# Side-chain swaps in a minibinder against LAMTOR5

The target is late endosomal/lysosomal adaptor and MAPK and MTOR activator 5 (LAMTOR5) from Batrachochytrium dendrobatidis.

Target sequence: MLELQAEEELRSLKESIPAQVGVIALNRKNGSLLLASGEFESNPSESALQIYGLFTDSLRILAKADKAETNGLSDSLPADVLHRIVVSSPTHSIVISGNTHIVTAVKSPL

Starting binder: EKIKKKEFDEFSIRIETENGKEIEFTIRYIDDGPKFIEVKVNNDKVEIDDVEDLIKEIISLEKEELKKLFKKKN

Here is the predicted structure of the unmutated complex.
Amino acid sequence: MLELQAEEELRSLKESIPAQVGVIALNRKNGSLLLASGEFESNPSESALQIYGLFTDSLRILAKADKAETNGLSDSLPADVLHRIVVSSPTHSIVISGNTHIVTAVKSPL
Amino acid sequence: EKIKKKEFDEFSIRIETENGKEIEFTIRYIDDGPKFIEVKVNNDKVEIDDVEDLIKEIISLEKEELKKLFKKKN
Repeated sequence: MLELQAEEELRSLKESIPAQVGVIALNRKNGSLLLASGEFESNPSESALQIYGLFTDSLRILAKADKAETNGLSDSLPADVLHRIVVSSPTHSIVISGNTHIVTAVKSPL
Repeated sequence: EKIKKKEFDEFSIRIETENGKEIEFTIRYIDDGPKFIEVKVNNDKVEIDDVEDLIKEIISLEKEELKKLFKKKN
């Protein structure tokens, strides 16, 4: 199930980012909340909405940038694949990534 | 009463790709809304006019929404 995949992905991320203060996982298709822990638990629905919006905005930005490079001839085929999005404030960063099923974000102090 | 502009809030959004491309938006809020947006592609500053379509996706971000994402209290 998707929840089990979210738990496995979060465990892998926790091993990669040990200073984390919050983790959130969303369904990639619709942005619905799968899991929230740490600081994301205080307002999980709002956090999910914002994270998913940034993720989808970033995909659109990438598509526009790719289209400009190809001169618009092959508009339906992005040439480059999103690796991650790093959103930073003066005190924290949030790293957003995902696979074909799940969008994950990890919040860490700077 | 309107002397609340001592805080300088800066946020950045960096989009990284598998091929190593980086697109970074830096947004600085001095007053009530975005006052300054800088765009870099692979660490090279680019002219705003050259990337107007990309900025379109970012320009609607409100300072208060970004602050909520990073703040826990109240």

Every structure and binding outcome described here is a computational prediction, not a measurement.

## The binder's helix and first strand

When I37V/L54F is modeled, the stability of the complex is about the same, and the starting design remains the current lead. Binder position 37, in the third strand, has no steady target contact with either side chain. In the binder's helix, F54 lies against target I61, K64 and A65, just as leucine does, so the larger ring finds no new partner.

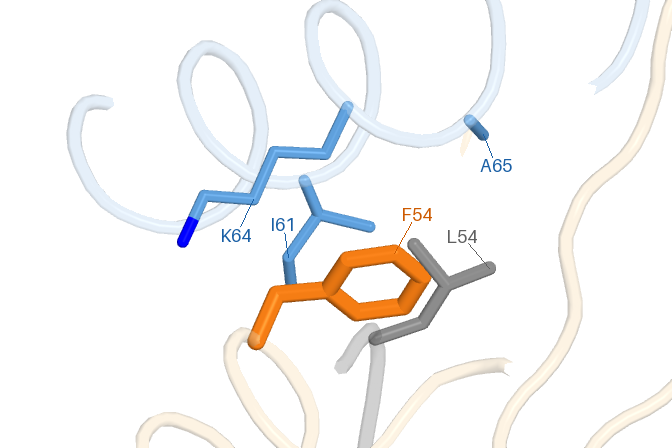
L54F beside target I61, K64 and A65, with the old side chain in gray, the new one in orange and target residues in blue. Each close-up shows one of several predicted models, with close polar atoms joined by dashes; the description keeps to bonds found in a majority of the models.

F11Y/E57D leaves the predicted interaction essentially unchanged and is not kept. In the binder's first strand, Y11 retains the contact with target S89 and adds target P90. The binder shifts, and its shorter acid at helix position 57 gives up salt bridges to target R60 and K64, touching target L54 instead. It stays close to the like charge of target D57.

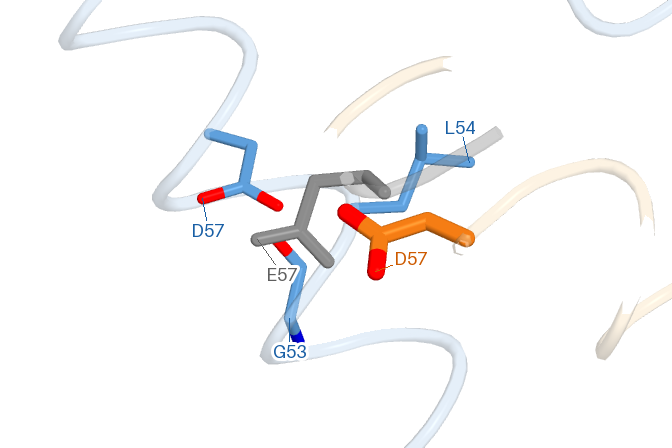
E57D with target G53, L54 and D57, the old binder superimposed on the new pose.

I13V/L54F is classed as affinity-enhancing in the prediction and becomes the current lead. Binder I13 only grazes the target, whereas V13 rests on target V87. The binder repositions, and F54 now lies across target L54, D57, S58 and I61, leaving target K64 and A65. Since L54F brings no gain alongside I37V, the smaller strand residue may let the ring settle on this partly hydrophobic helix face, though neither swap is tested alone.

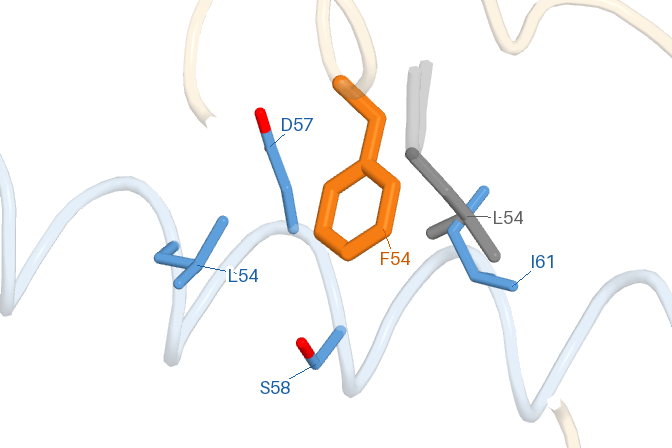
L54F with target L54, D57, S58 and I61, the old binder superimposed on the new pose.

For the binder in complex with the target, I15Q/F54S is predicted to reduce affinity sharply and is discarded. In the first strand, Q15 keeps target S58 but trades target I61 for L82. Binder S54 touches only target K64, abandoning the patch the ring covers, and the pose moves. Both swaps put polar groups where nonpolar side chains cover target I61, which probably costs hydrophobic burial.

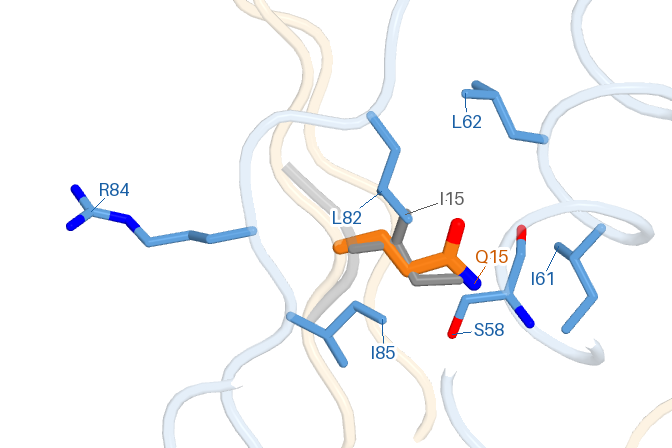
I15Q among target S58, I61, L62, L82, R84 and I85.

Modeling E10H/E57N destabilizes the complex, so the current lead stands. Binder position 10 only brushes target S88, S89 and P90 with either residue. Binder N57 removes the like-charge pairing with target D57 and touches target L54 instead, while binder F54 loses target S58. Relieving the apparent repulsion is not enough to help this variant.

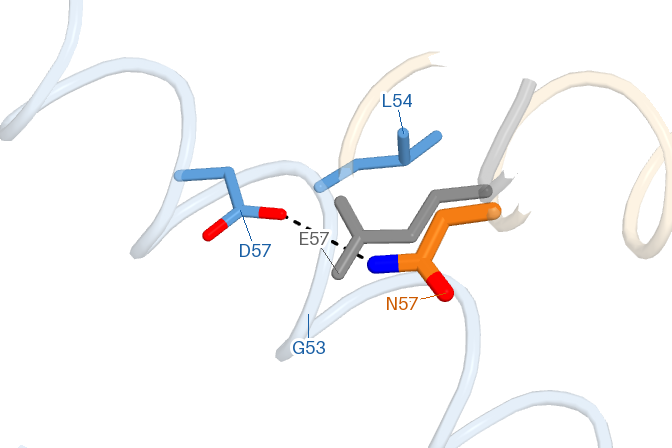
E57N near target G53, L54 and D57.

## Loops and the edges of the interface

K5T/K6S weakens the predicted interaction and is set aside. Neither lysine, both in a loop near the binder's N terminus, steadily contacts the target, and of the replacements only S6 grazes target P90. The pose nevertheless shifts, separating binder F11 from target P90 and binder I48 and D50 from target K64. The local contacts do not explain this movement.

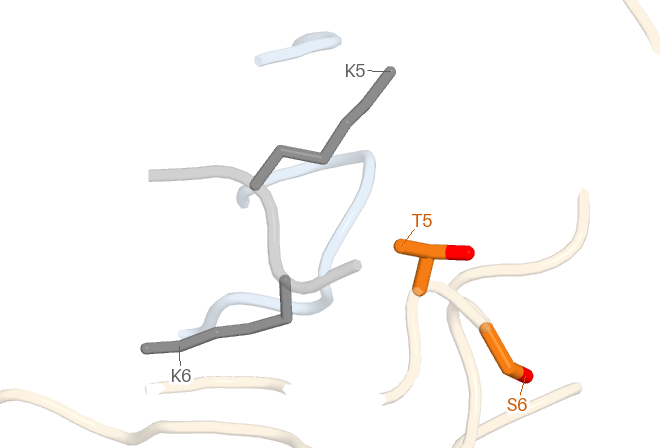
K6S and K5T, the old binder superimposed on the new pose, with no target residue close enough to draw.

The prediction classes E18W/E62Y as strongly affinity-reducing, and it is not adopted. In the loop after the first strand, W18 preserves the glutamate's backbone hydrogen bonding to target V81 and its contacts with target V81 and H83, adding a bond to the target L82 backbone. In the helix, Y62 exchanges a hydrogen bond to target H92 for one to target S58 and lies against target L54, D57 and I61. Binder T17 loses its hold on target D80. The bulky rings may disturb existing polar contacts that are worth more than the new ones.

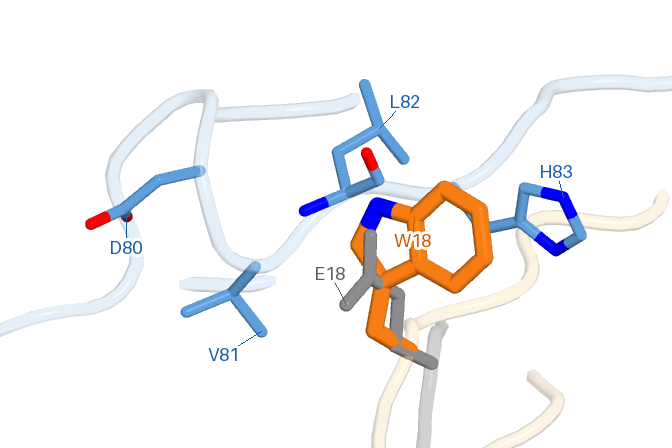
E18W with target D80, V81, L82 and H83.

In the computed complex, F11Y/V41L is a large affinity-reducing change and is dropped. Binder Y11 keeps target S89 but loses P90, while position 41, in the third strand, hardly reaches target E69 before or after. Binder F54 also loses target S58. F11Y is tolerated alongside E57D in the starting design, so its hydroxyl alone is not an established cause.

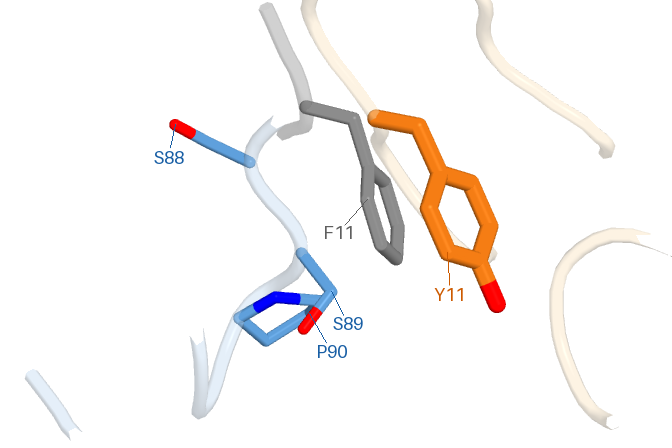
F11Y beside target S88, S89 and P90.

## Packing between the target's helix and sheet

When K5I/L61F is modeled, the complex is destabilized, and the current lead is retained. Binder position 5 still has no steady contact. Binder L61, in the helix, sits against target Q50, V87 and I94, and phenylalanine extends this to target I51 and L54. However, neighboring binder S60 loses its hydrogen bonding to target Q50, suggesting that the ring fits only by displacing the helix locally.

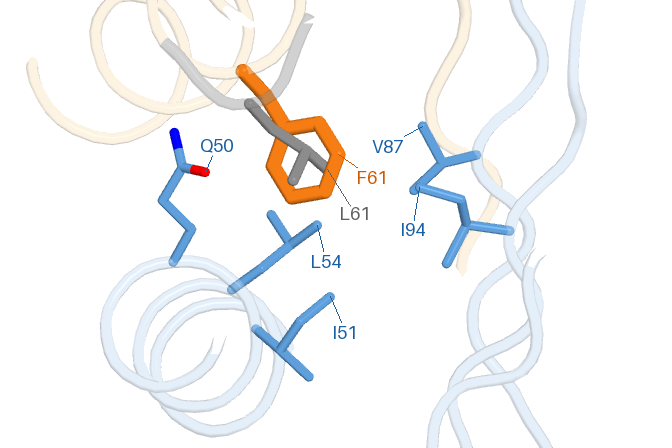
L61F among target Q50, I51, L54, V87 and I94.

I23Y/L61A greatly weakens the predicted interaction and is rejected. In the binder's second strand, Y23 keeps target L62 but trades target I61 for A65. Binder A61 makes no steady contact, vacating the site at target Q50, V87 and I94, and the pose shifts. Lost hydrophobic packing is a plausible cause, although the tyrosine may contribute.

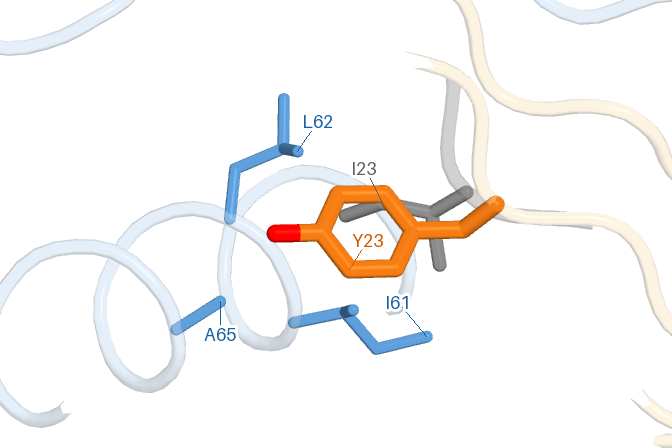
I23Y with target I61, L62 and A65.

## The paired strand and the helix surface

S12T/K68R is classed as a predicted gain in affinity and becomes the current lead, carrying I13V/L54F with it. Binder T12 makes the same backbone hydrogen bonding to target S88 as serine. Helix position 68 has no steady contact as lysine or arginine, though binder E65 gains target P90. Threonine's preference for strands may steady the pairing, but the contacts do not show which swap matters.

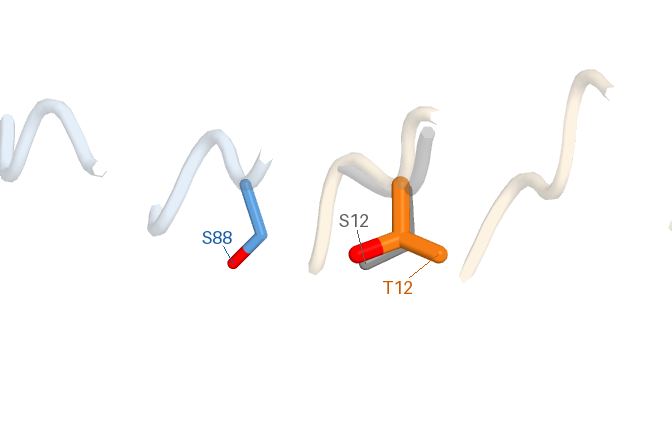
S12T beside target S88.

For the bound design, I15L/V51T is expected to lower affinity substantially and is not kept. Binder L15 retains target S58 and I61 and adds L82 and I85, while helix position 51 has no steady contact either way. The pose changes, and binder F11, D50 and F54 lose target P90, K64 and L54, respectively. As with glutamine, reaching target L82 accompanies a shift, so isoleucine's branched shape may matter as well as its hydrophobicity.

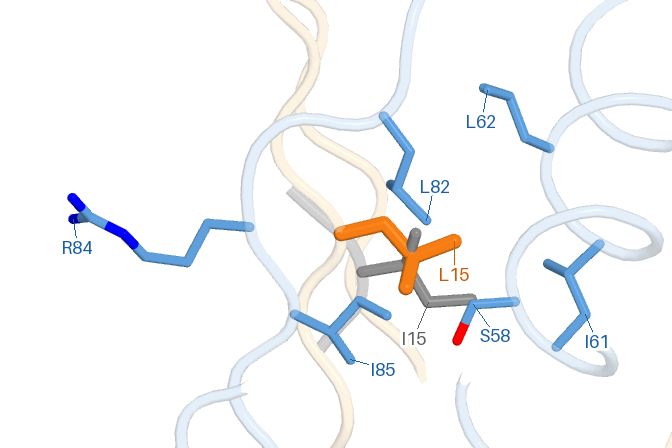
I15L among target S58, I61, L62, L82, R84 and I85.

Modeling S60N/E64K gives a less stable complex, leaving the current lead in place. Binder N60 keeps the backbone hydrogen bond to target Q50 but loses the one made by serine's hydroxyl. Binder position 64, also in the helix, has no steady contact with either charge. Binder L61 loses target I94 and binder E65 loses target P90, consistent with a looser seating of the helix.

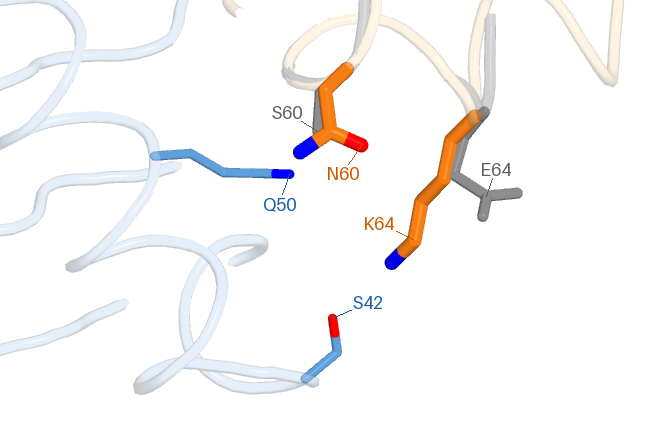
S60N and E64K with target S42 and Q50.

## Contacts along the target's helix

I23L/I48L has little effect on the predicted interaction and is not carried forward. Binder I23 touches only target L62 in the current lead, and leucine adds target I61 and A65. Binder loop position 48 moves from target K64 to A65. This surface appears to accept either aliphatic shape without rewarding the extra contact.

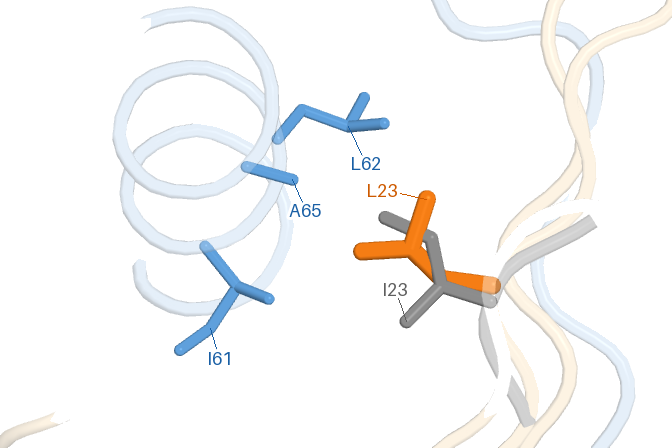
I23L with target I61, L62 and A65.

I23L/L61F falls in the strongly affinity-reducing class in the model and is discarded. Here binder L23 leaves target L62 for A65. Binder F61 gains target I51 and L54 but loses V87, binder I15 loses target I61, and binder S60 again loses its bonds to target Q50. Because I23L is tolerated with I48L, and both L61F variants fare poorly, the ring is the likelier cause.

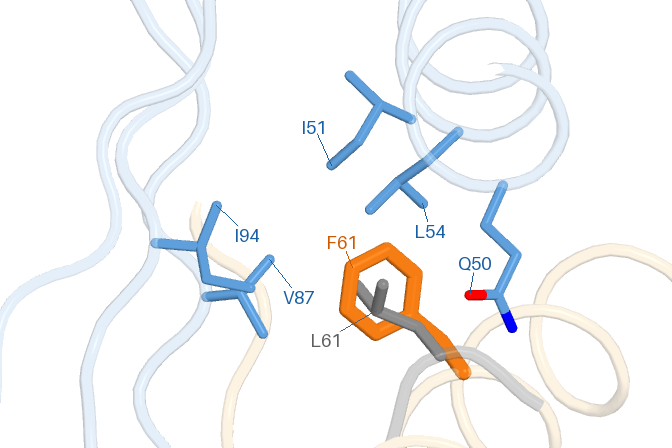
L61F among target Q50, I51, L54, V87 and I94.

For the modeled complex, I48F/E57S is an affinity-reducing change and is not adopted. Binder F48 spreads from target K64 onto I61 and A65. Binder S57 replaces the like-charge pairing with a hydrogen bond to target D57 and touches target L54. Both look favorable, and the loss of a hydrogen bond between binder S60 and target Q50 offers only a partial explanation.

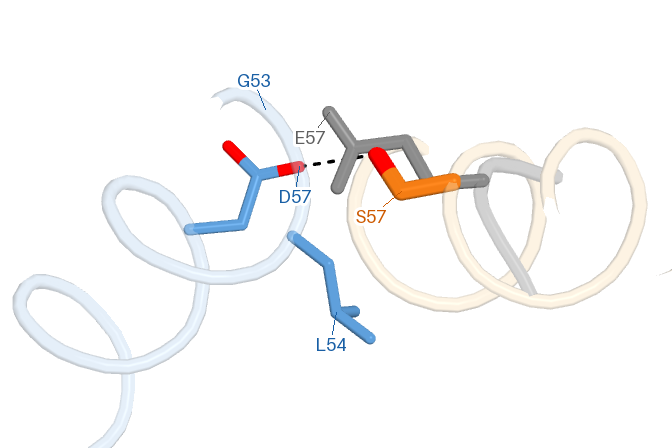
E57S near target G53, L54 and D57.

## What the target favors

The best design carries S12T/I13V/L54F/K68R. It is predicted to bind far better than the starting design, with a confidently modeled interface.

Final binder: EKIKKKEFDEFTVRIETENGKEIEFTIRYIDDGPKFIEVKVNNDKVEIDDVEDFIKEIISLEKEELKRLFKKKN

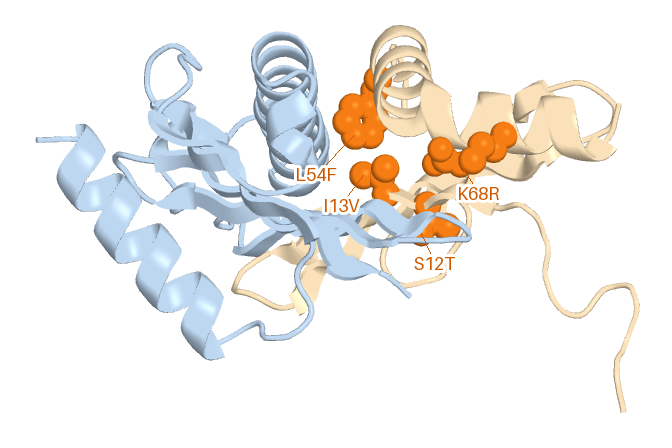
The whole final complex, with the target in pale blue, the binder in pale orange and side chains that differ from the start as orange spheres.

The predictions favor a binder strand that pairs its backbone with the target between V81 and S88, through binder T12, R14, E16 and E18. Its side chains are best as phenylalanine at 11 against target S89 and P90, a compact valine at 13 on target V87, and isoleucine at 15 against target S58 and I61. Polar contacts secure the far end, with binder E16 bridging to target R84, binder T17 and N19 bonding to target D80, and binder K21 pairing with target D66 and E69.

In the binder's helix, the models favor phenylalanine at 54 over target L54 and I61, in combination with V13. They also favor serine at 60 for target Q50, leucine at 61 for target V87 and I94, and glutamate at 62 for target H92. Binder positions 23 and 48 accept isoleucine or leucine when changed together.

The predictions argue against polar residues at binder 15 and 54, leucine at 15, either a ring or alanine at 61, and aromatic bulk at 18 and 62. Neutralizing binder E57 brings no benefit in the variants examined. Since swaps come in pairs, these preferences are inferences, but added contacts repeatedly fail to pay off when established ones are lost.